# Nanobody variants against an iron-sulfur cluster biosynthesis family protein

The target is an iron-sulfur cluster biosynthesis family protein from Pseudomonadota.

Target sequence: MNNAKLVIPNCNEFMSIYGFDCEIDDAIQTVKFVNGDERVTLSFDLTVNSVRFLFYRKDCIVVDLYLEGLSELYLDENGNYLSFKFSNGLHILIKLYPQINITGTTLL

Starting nanobody, numbered sequentially along the chain: QVQLVETGGGLVQPGGSLRLSCTASGFTFSDSLMNWVRQAPGKGLEWLSSIRGGGGATLYADSVKGRFTISRDNAKNTLYLQMNSLQPDDTAVYFCAKPRVVSTSTVKIYWGQGTQVTVSS

Computed backbone of the complex, before any changes:
Amino acid sequence: MNNAKLVIPNCNEFMSIYGFDCEIDDAIQTVKFVNGDERVTLSFDLTVNSVRFLFYRKDCIVVDLYLEGLSELYLDENGNYLSFKFSNGLHILIKLYPQINITGTTLL
Amino acid sequence: QVQLVETGGGLVQPGGSLRLSCTASGFTFSDSLMNWVRQAPGKGLEWLSSIRGGGGATLYADSVKGRFTISRDNAKNTLYLQMNSLQPDDTAVYFCAKPRVVSTSTVKIYWGQGTQVTVSS
């Protein structure tokens, strides 16, 4: 019910759900997901509610997306996807298994 | 009603080996990413290793890489940790762990009761 606070899971919590590398450097929390020759990197700026998505296929950048106004982060406890809601109504869904897929929608 | 039960701890000499087991119930084990974590006396929790469902990709903390091996048997709902080349600073209570998302961004981690590993000459 409580929608007043955005909580970004700490590195251990991300690793416990998704089993990927997580590090914090200078207030940026970075999580890396790898599946075959595809990888996605999420960088959370802990001082503002922003996230950068980098998606690579065969070492080539396919998506480089920076968004502000992250209001909600939903974690699949089985580690298969995660989703993002932004204050402007944008939703981003990242599927990690069986293959990496990033989709975006707007609700209005 | 998530239940996790660790076994296989004990006293071992430095350089020795132990194999830990964790039996799981109350969730779809084969879908879950499972973890081993430890707590040394007077210290915080330390994440050690993870394994994806279906015996997939594994990940290890640098402190145990090359010495510990995580594995799972989905038919038996059992997670394993093979620990080799044990050192005195590996002395800890070892827990298997399963995350649960209890709200949109709030994570609760379920633990077993733990099994004590003591490495002492």

Every structure and effect described here comes from computational prediction rather than measurement.

## N35Q

Binder Asn35, in CDR1, rests against target Ser16 and hydrogen-bonds to its backbone. Replacement with glutamine is expected to reduce affinity. The variant has no reliably modelled pose, but since the amide is retained, the extra methylene may be too much for the space beside this target helix.

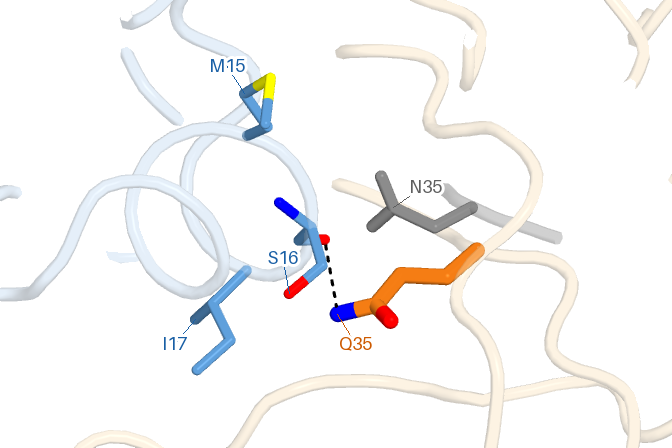
N35Q beside target Met15, Ser16 and Ile17, with the old side chain in gray, the new one in orange and target residues in blue. Throughout, dashed lines are the polar contacts of just the one model drawn; the text goes by what most predictions agree on, which may be fewer bonds.

## R52Y

In CDR2, binder Arg52 donates a hydrogen bond to the backbone of target Gly79. With tyrosine here, the nanobody is predicted to bind more weakly. Its placement is uncertain, though a rigid ring plausibly cannot reach the carbonyl as flexible arginine does.

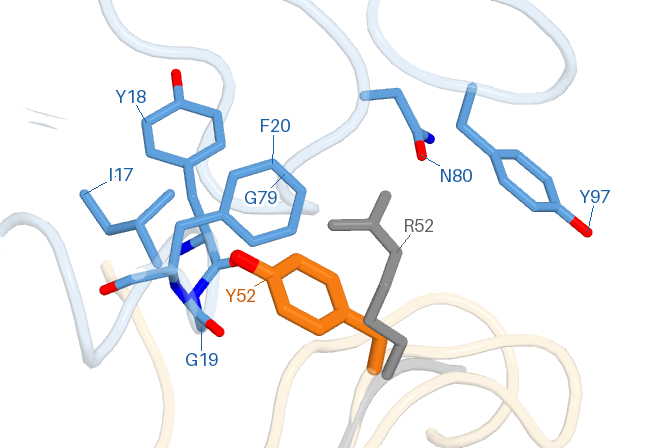
R52Y laid onto the starting pose, near target Tyr18, Gly79, Asn80 and Tyr97.

## L33Y

Binder Leu33, in CDR1, makes hydrophobic contact with target Ile17 and Tyr18. Tyrosine in its place is predicted to be deleterious. No dependable contacts emerge, and the larger, more polar side chain may fit this patch poorly.

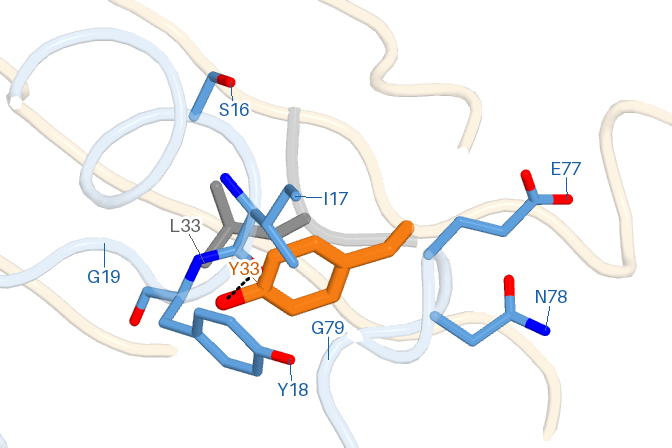
L33Y with target Ile17, Tyr18 and Asn78.

## S32H

Binder Ser32, also in CDR1, only grazes target Asn78. The histidine variant is predicted to bind more weakly. Its pose is unresolved, and so marginal an original contact explains little, although the ring could crowd the target loop.

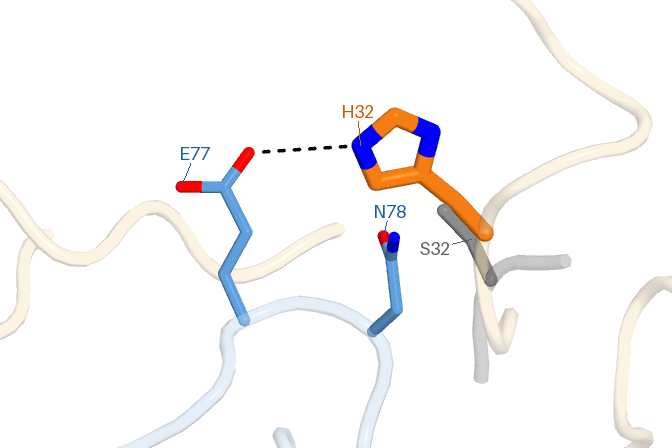
S32H next to target Glu77 and Asn78.

## K98S

Binder Lys98, in CDR3, forms a salt bridge with target Glu77. Serine here is expected to reduce affinity, so the starting nanobody remains the working design. The new complex is uncertain, but a short, neutral side chain cannot preserve the charge pair, which is the likely cost.

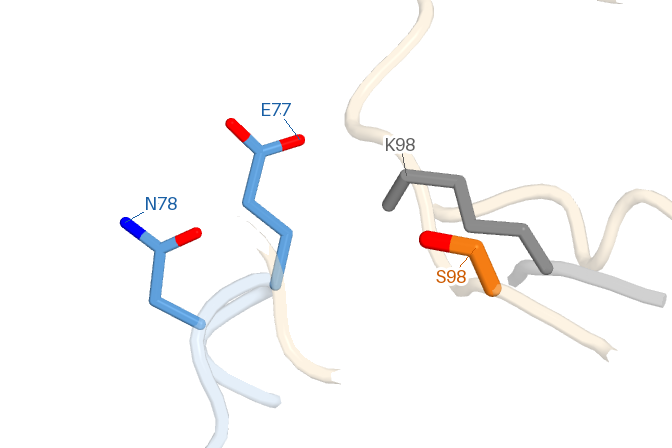
K98S near target Glu77 and Asn78.

## T104R

Binder Thr104, in CDR3, lies against Glu72 on a target strand. Replacement with arginine is expected to enhance affinity, and this variant becomes the working design. Arg104 keeps the contact with target Glu72 and adds a salt bridge to it, reaches Tyr74, and makes a backbone-to-backbone hydrogen bond with Leu75. The longer side chain probably helps seat the loop along the strand, though this variant alone cannot separate reach from charge.

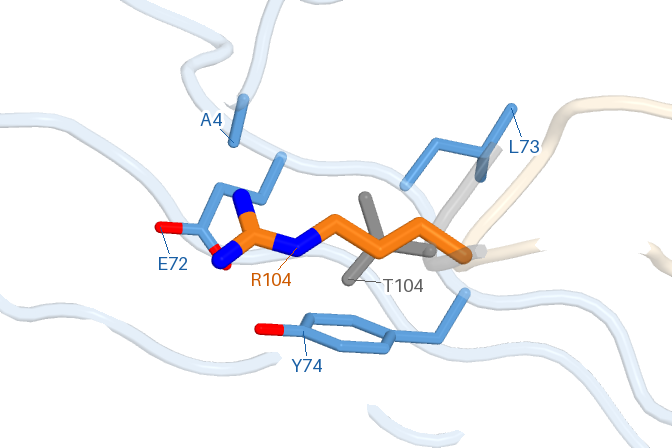
T104R alongside target Glu72, Leu73 and Tyr74.

## R52T

In the working design, binder Arg52 now hydrogen-bonds to target Asn80 as well as the Gly79 backbone, and leans on Tyr97. Threonine is predicted to be strongly deleterious. The variant cannot be placed with confidence, and its side chain is probably too short to reach these loop residues.

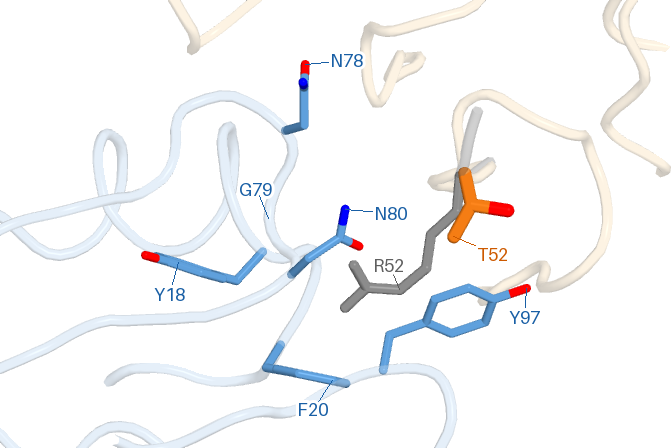
R52T overlaid on the working design's pose, with target Gly79, Asn80 and Tyr97.

## R52N

Asparagine replaces the same binder arginine, which touches target Gly79, Asn80 and Tyr97. This variant is predicted to bind much more weakly. It also lacks a trustworthy pose, suggesting that hydrogen-bonding ability is insufficient without arginine's length or charge.

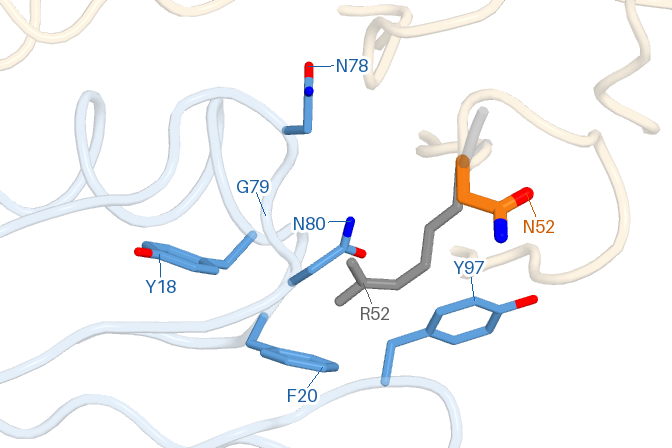
R52N overlaid on the working design's pose, near target Gly79, Asn80 and Tyr97.

## V101W

Binder Val101, in CDR3, nestles against target Leu75 and Glu77, and its backbone hydrogen-bonds to the latter. Tryptophan is expected to reduce affinity sharply. Its contacts cannot be assigned, but an indole likely overfills a site that accommodates valine.

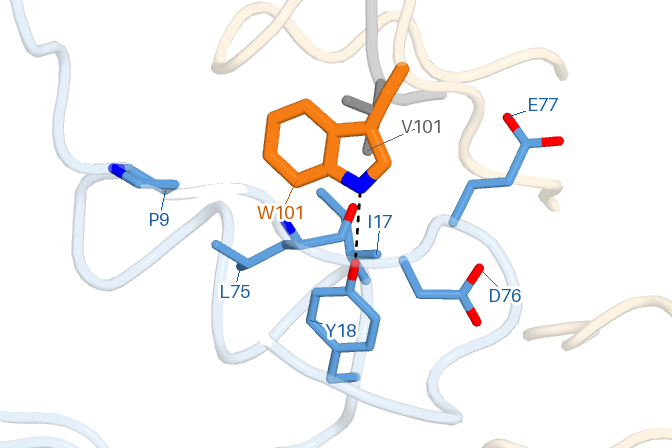
V101W among target Ile17, Tyr18, Leu75 and Glu77.

## T106R

Binder Thr106, in CDR3, makes only glancing contact with target Val7. The arginine variant is predicted to bind more tightly and is carried forward, giving T104R+T106R. Arg106 lies more fully against Val7, while contacts between binder Leu59 and target Phe20, and between binder Val107 and target Pro9, disappear. Arginine gains no salt bridge, so its long aliphatic stem may supply the benefit.

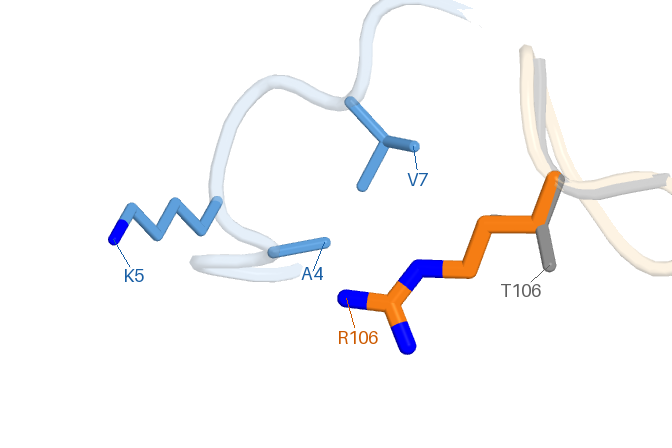
T106R beside target Ala4, Lys5 and Val7.

## N35D

Binder Asn35 still touches target Ser16 and hydrogen-bonds to its backbone. Aspartate is predicted to be beneficial and joins the working design. Asp35 stays against Ser16 without that hydrogen bond. Elsewhere, binder Arg52 gains hydrogen bonds to target Tyr97 and the Asn78 backbone, while binder Ser105 loses contact with target Leu75. Unlike glutamine, aspartate preserves the original length, and the gain may arise indirectly from a small shift in how the nanobody sits.

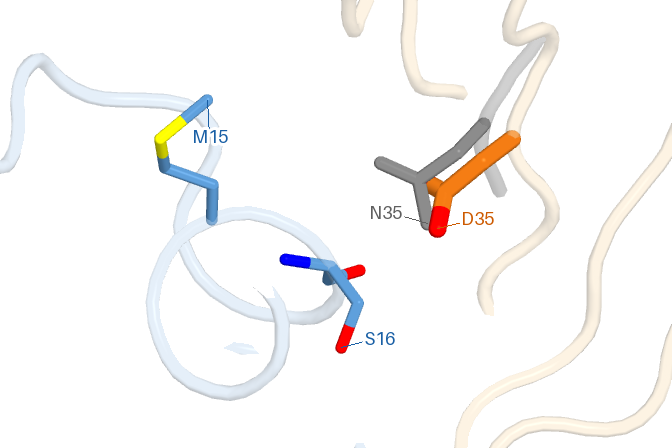
N35D next to target Met15 and Ser16.

## G55S

Binder Gly55, in CDR2, has no consistent contact with the target. Serine is predicted to be neutral and is not retained. It just brushes target Tyr97, which loses its hydrogen bond to binder Arg52; these changes may be minor or may offset each other.

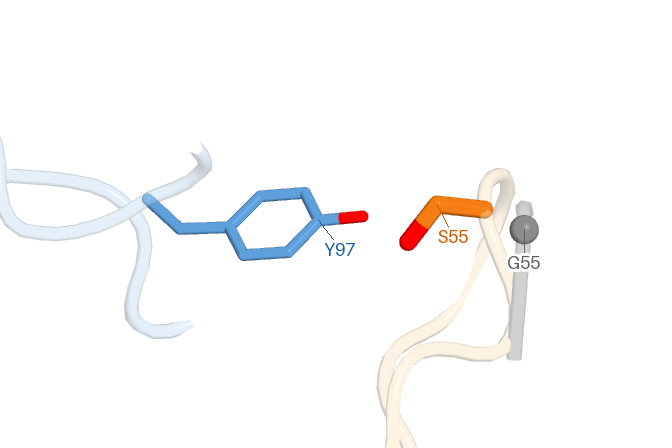
G55S near target Tyr97.

## R104Y

Binder Arg104 pairs with target Glu72, lies on Tyr74 and shares a backbone hydrogen bond with Leu75. Tyrosine is expected to leave affinity about the same, so arginine stays. Tyr104 gives up the salt bridge, keeps the other interactions and reaches target Lys5, while binder Arg52 gains packing against target Asn78. Positive charge therefore seems dispensable here if the side chain covers enough target surface.

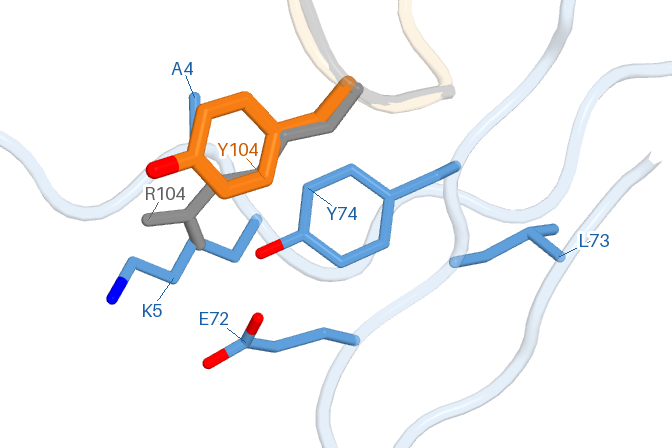
R104Y with target Lys5, Glu72 and Tyr74.

## K98G

Binder Lys98 still forms its salt bridge with target Glu77 in the working design. With glycine, the nanobody is predicted to bind far more weakly. No reliable complex results. As with serine, the missing charge pair is the probable cause, and glycine may also loosen the base of CDR3.

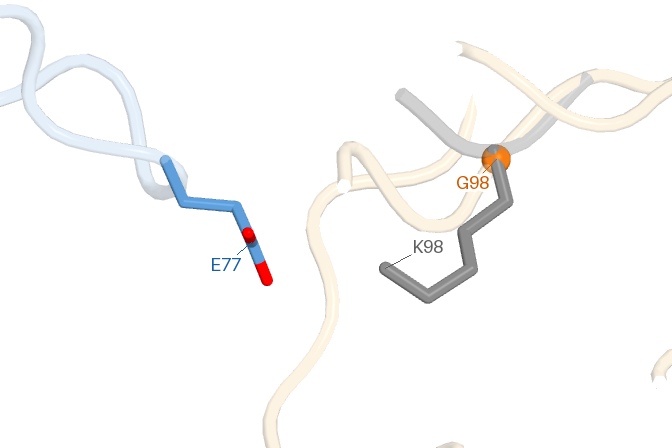
K98G superimposed on the working design's pose, opposite target Glu77.

## S105P

Binder Ser105, in CDR3, touches target Pro9 and Leu73, hydrogen-bonds to the Val7 backbone and pairs its own backbone with that of Leu73. Proline is predicted to be highly deleterious. The resulting geometry is uncertain, but proline has neither a hydroxyl nor a backbone NH, so it likely disrupts these bonds.

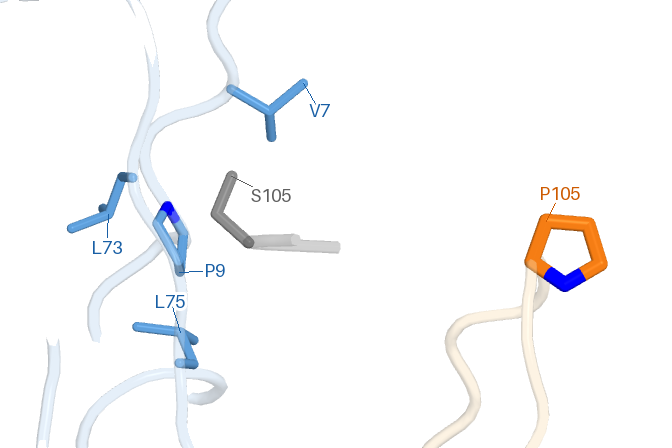
S105P laid onto the working design's pose, with target Val7, Pro9 and Leu73.

## R104V

Valine replaces binder Arg104, which engages target Glu72, Tyr74 and Leu75. The replacement is expected to reduce affinity greatly. Although no pose is dependable, the result fits the other variants here: short, β-branched threonine and valine seem unable to reach across the strand as arginine and tyrosine do.

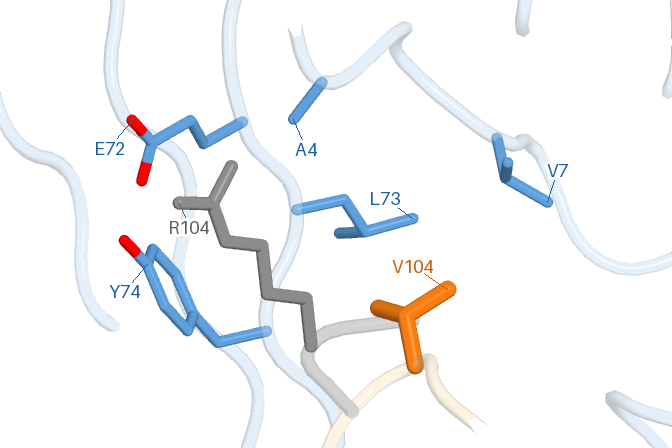
R104V superimposed on the working design's pose, by target Glu72, Leu73 and Tyr74.

## R106Y

Binder Arg106 rests on target Val7. The tyrosine variant is predicted to bind much more weakly, and the working design is unchanged. Its position on the target is unresolved. Flexibility or charge may matter here, but the Val7 contact alone does not explain so large an effect.

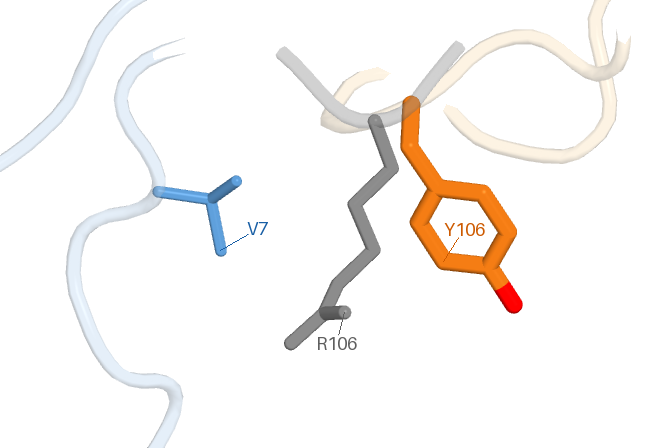
R106Y overlaid on the working design's pose, beside target Val7.

## N35D+T104R+T106R

The best design in the series carries N35D+T104R+T106R. It has a confidently modelled interface and is predicted to bind far more tightly than the starting nanobody.

Final sequence: QVQLVETGGGLVQPGGSLRLSCTASGFTFSDSLMDWVRQAPGKGLEWLSSIRGGGGATLYADSVKGRFTISRDNAKNTLYLQMNSLQPDDTAVYFCAKPRVVSRSRVKIYWGQGTQVTVSS

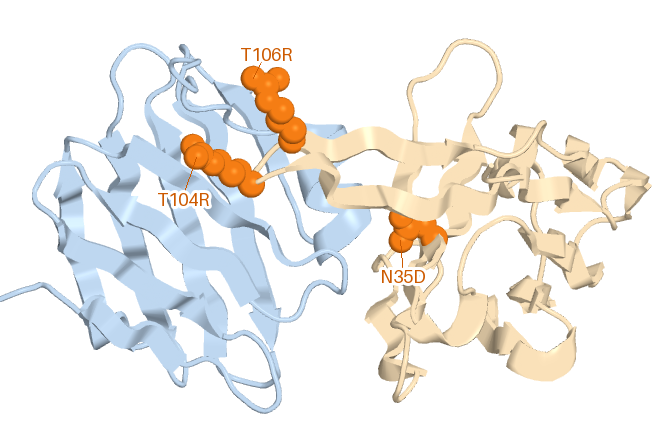
The whole final complex, with the target in pale blue, the binder in pale orange and the N35D+T104R+T106R side chains as orange spheres.

## What this target wants from a binder

The predictions favor a CDR3 that runs along the target strand from Glu72 to Leu75, held by backbone hydrogen bonds from binder positions 104 and 105. They favor a long side chain at 104, either arginine or tyrosine, along with serine at 105 and arginine at 106 against target Val7. Around target Glu77, the preferred binder residues are positively charged Lys98 and compact, hydrophobic Val101.

Outside CDR3, the predictions favor binder Arg52 for its long reach to target Asn78, Gly79 and Tyr97. Against the target helix bearing Ser16 and Ile17, modestly sized binder residues do best: leucine at 33 and aspartate at 35. Binder Trp47, Pro99, Val107 and Ile109 also line this helix, though their preferences are untested.

The replacements to avoid, all expected to reduce affinity, add bulk at binder positions 32, 33, 35 or 101, remove Arg52 or Lys98, or place a short branched residue at 104, proline at 105 or tyrosine at 106.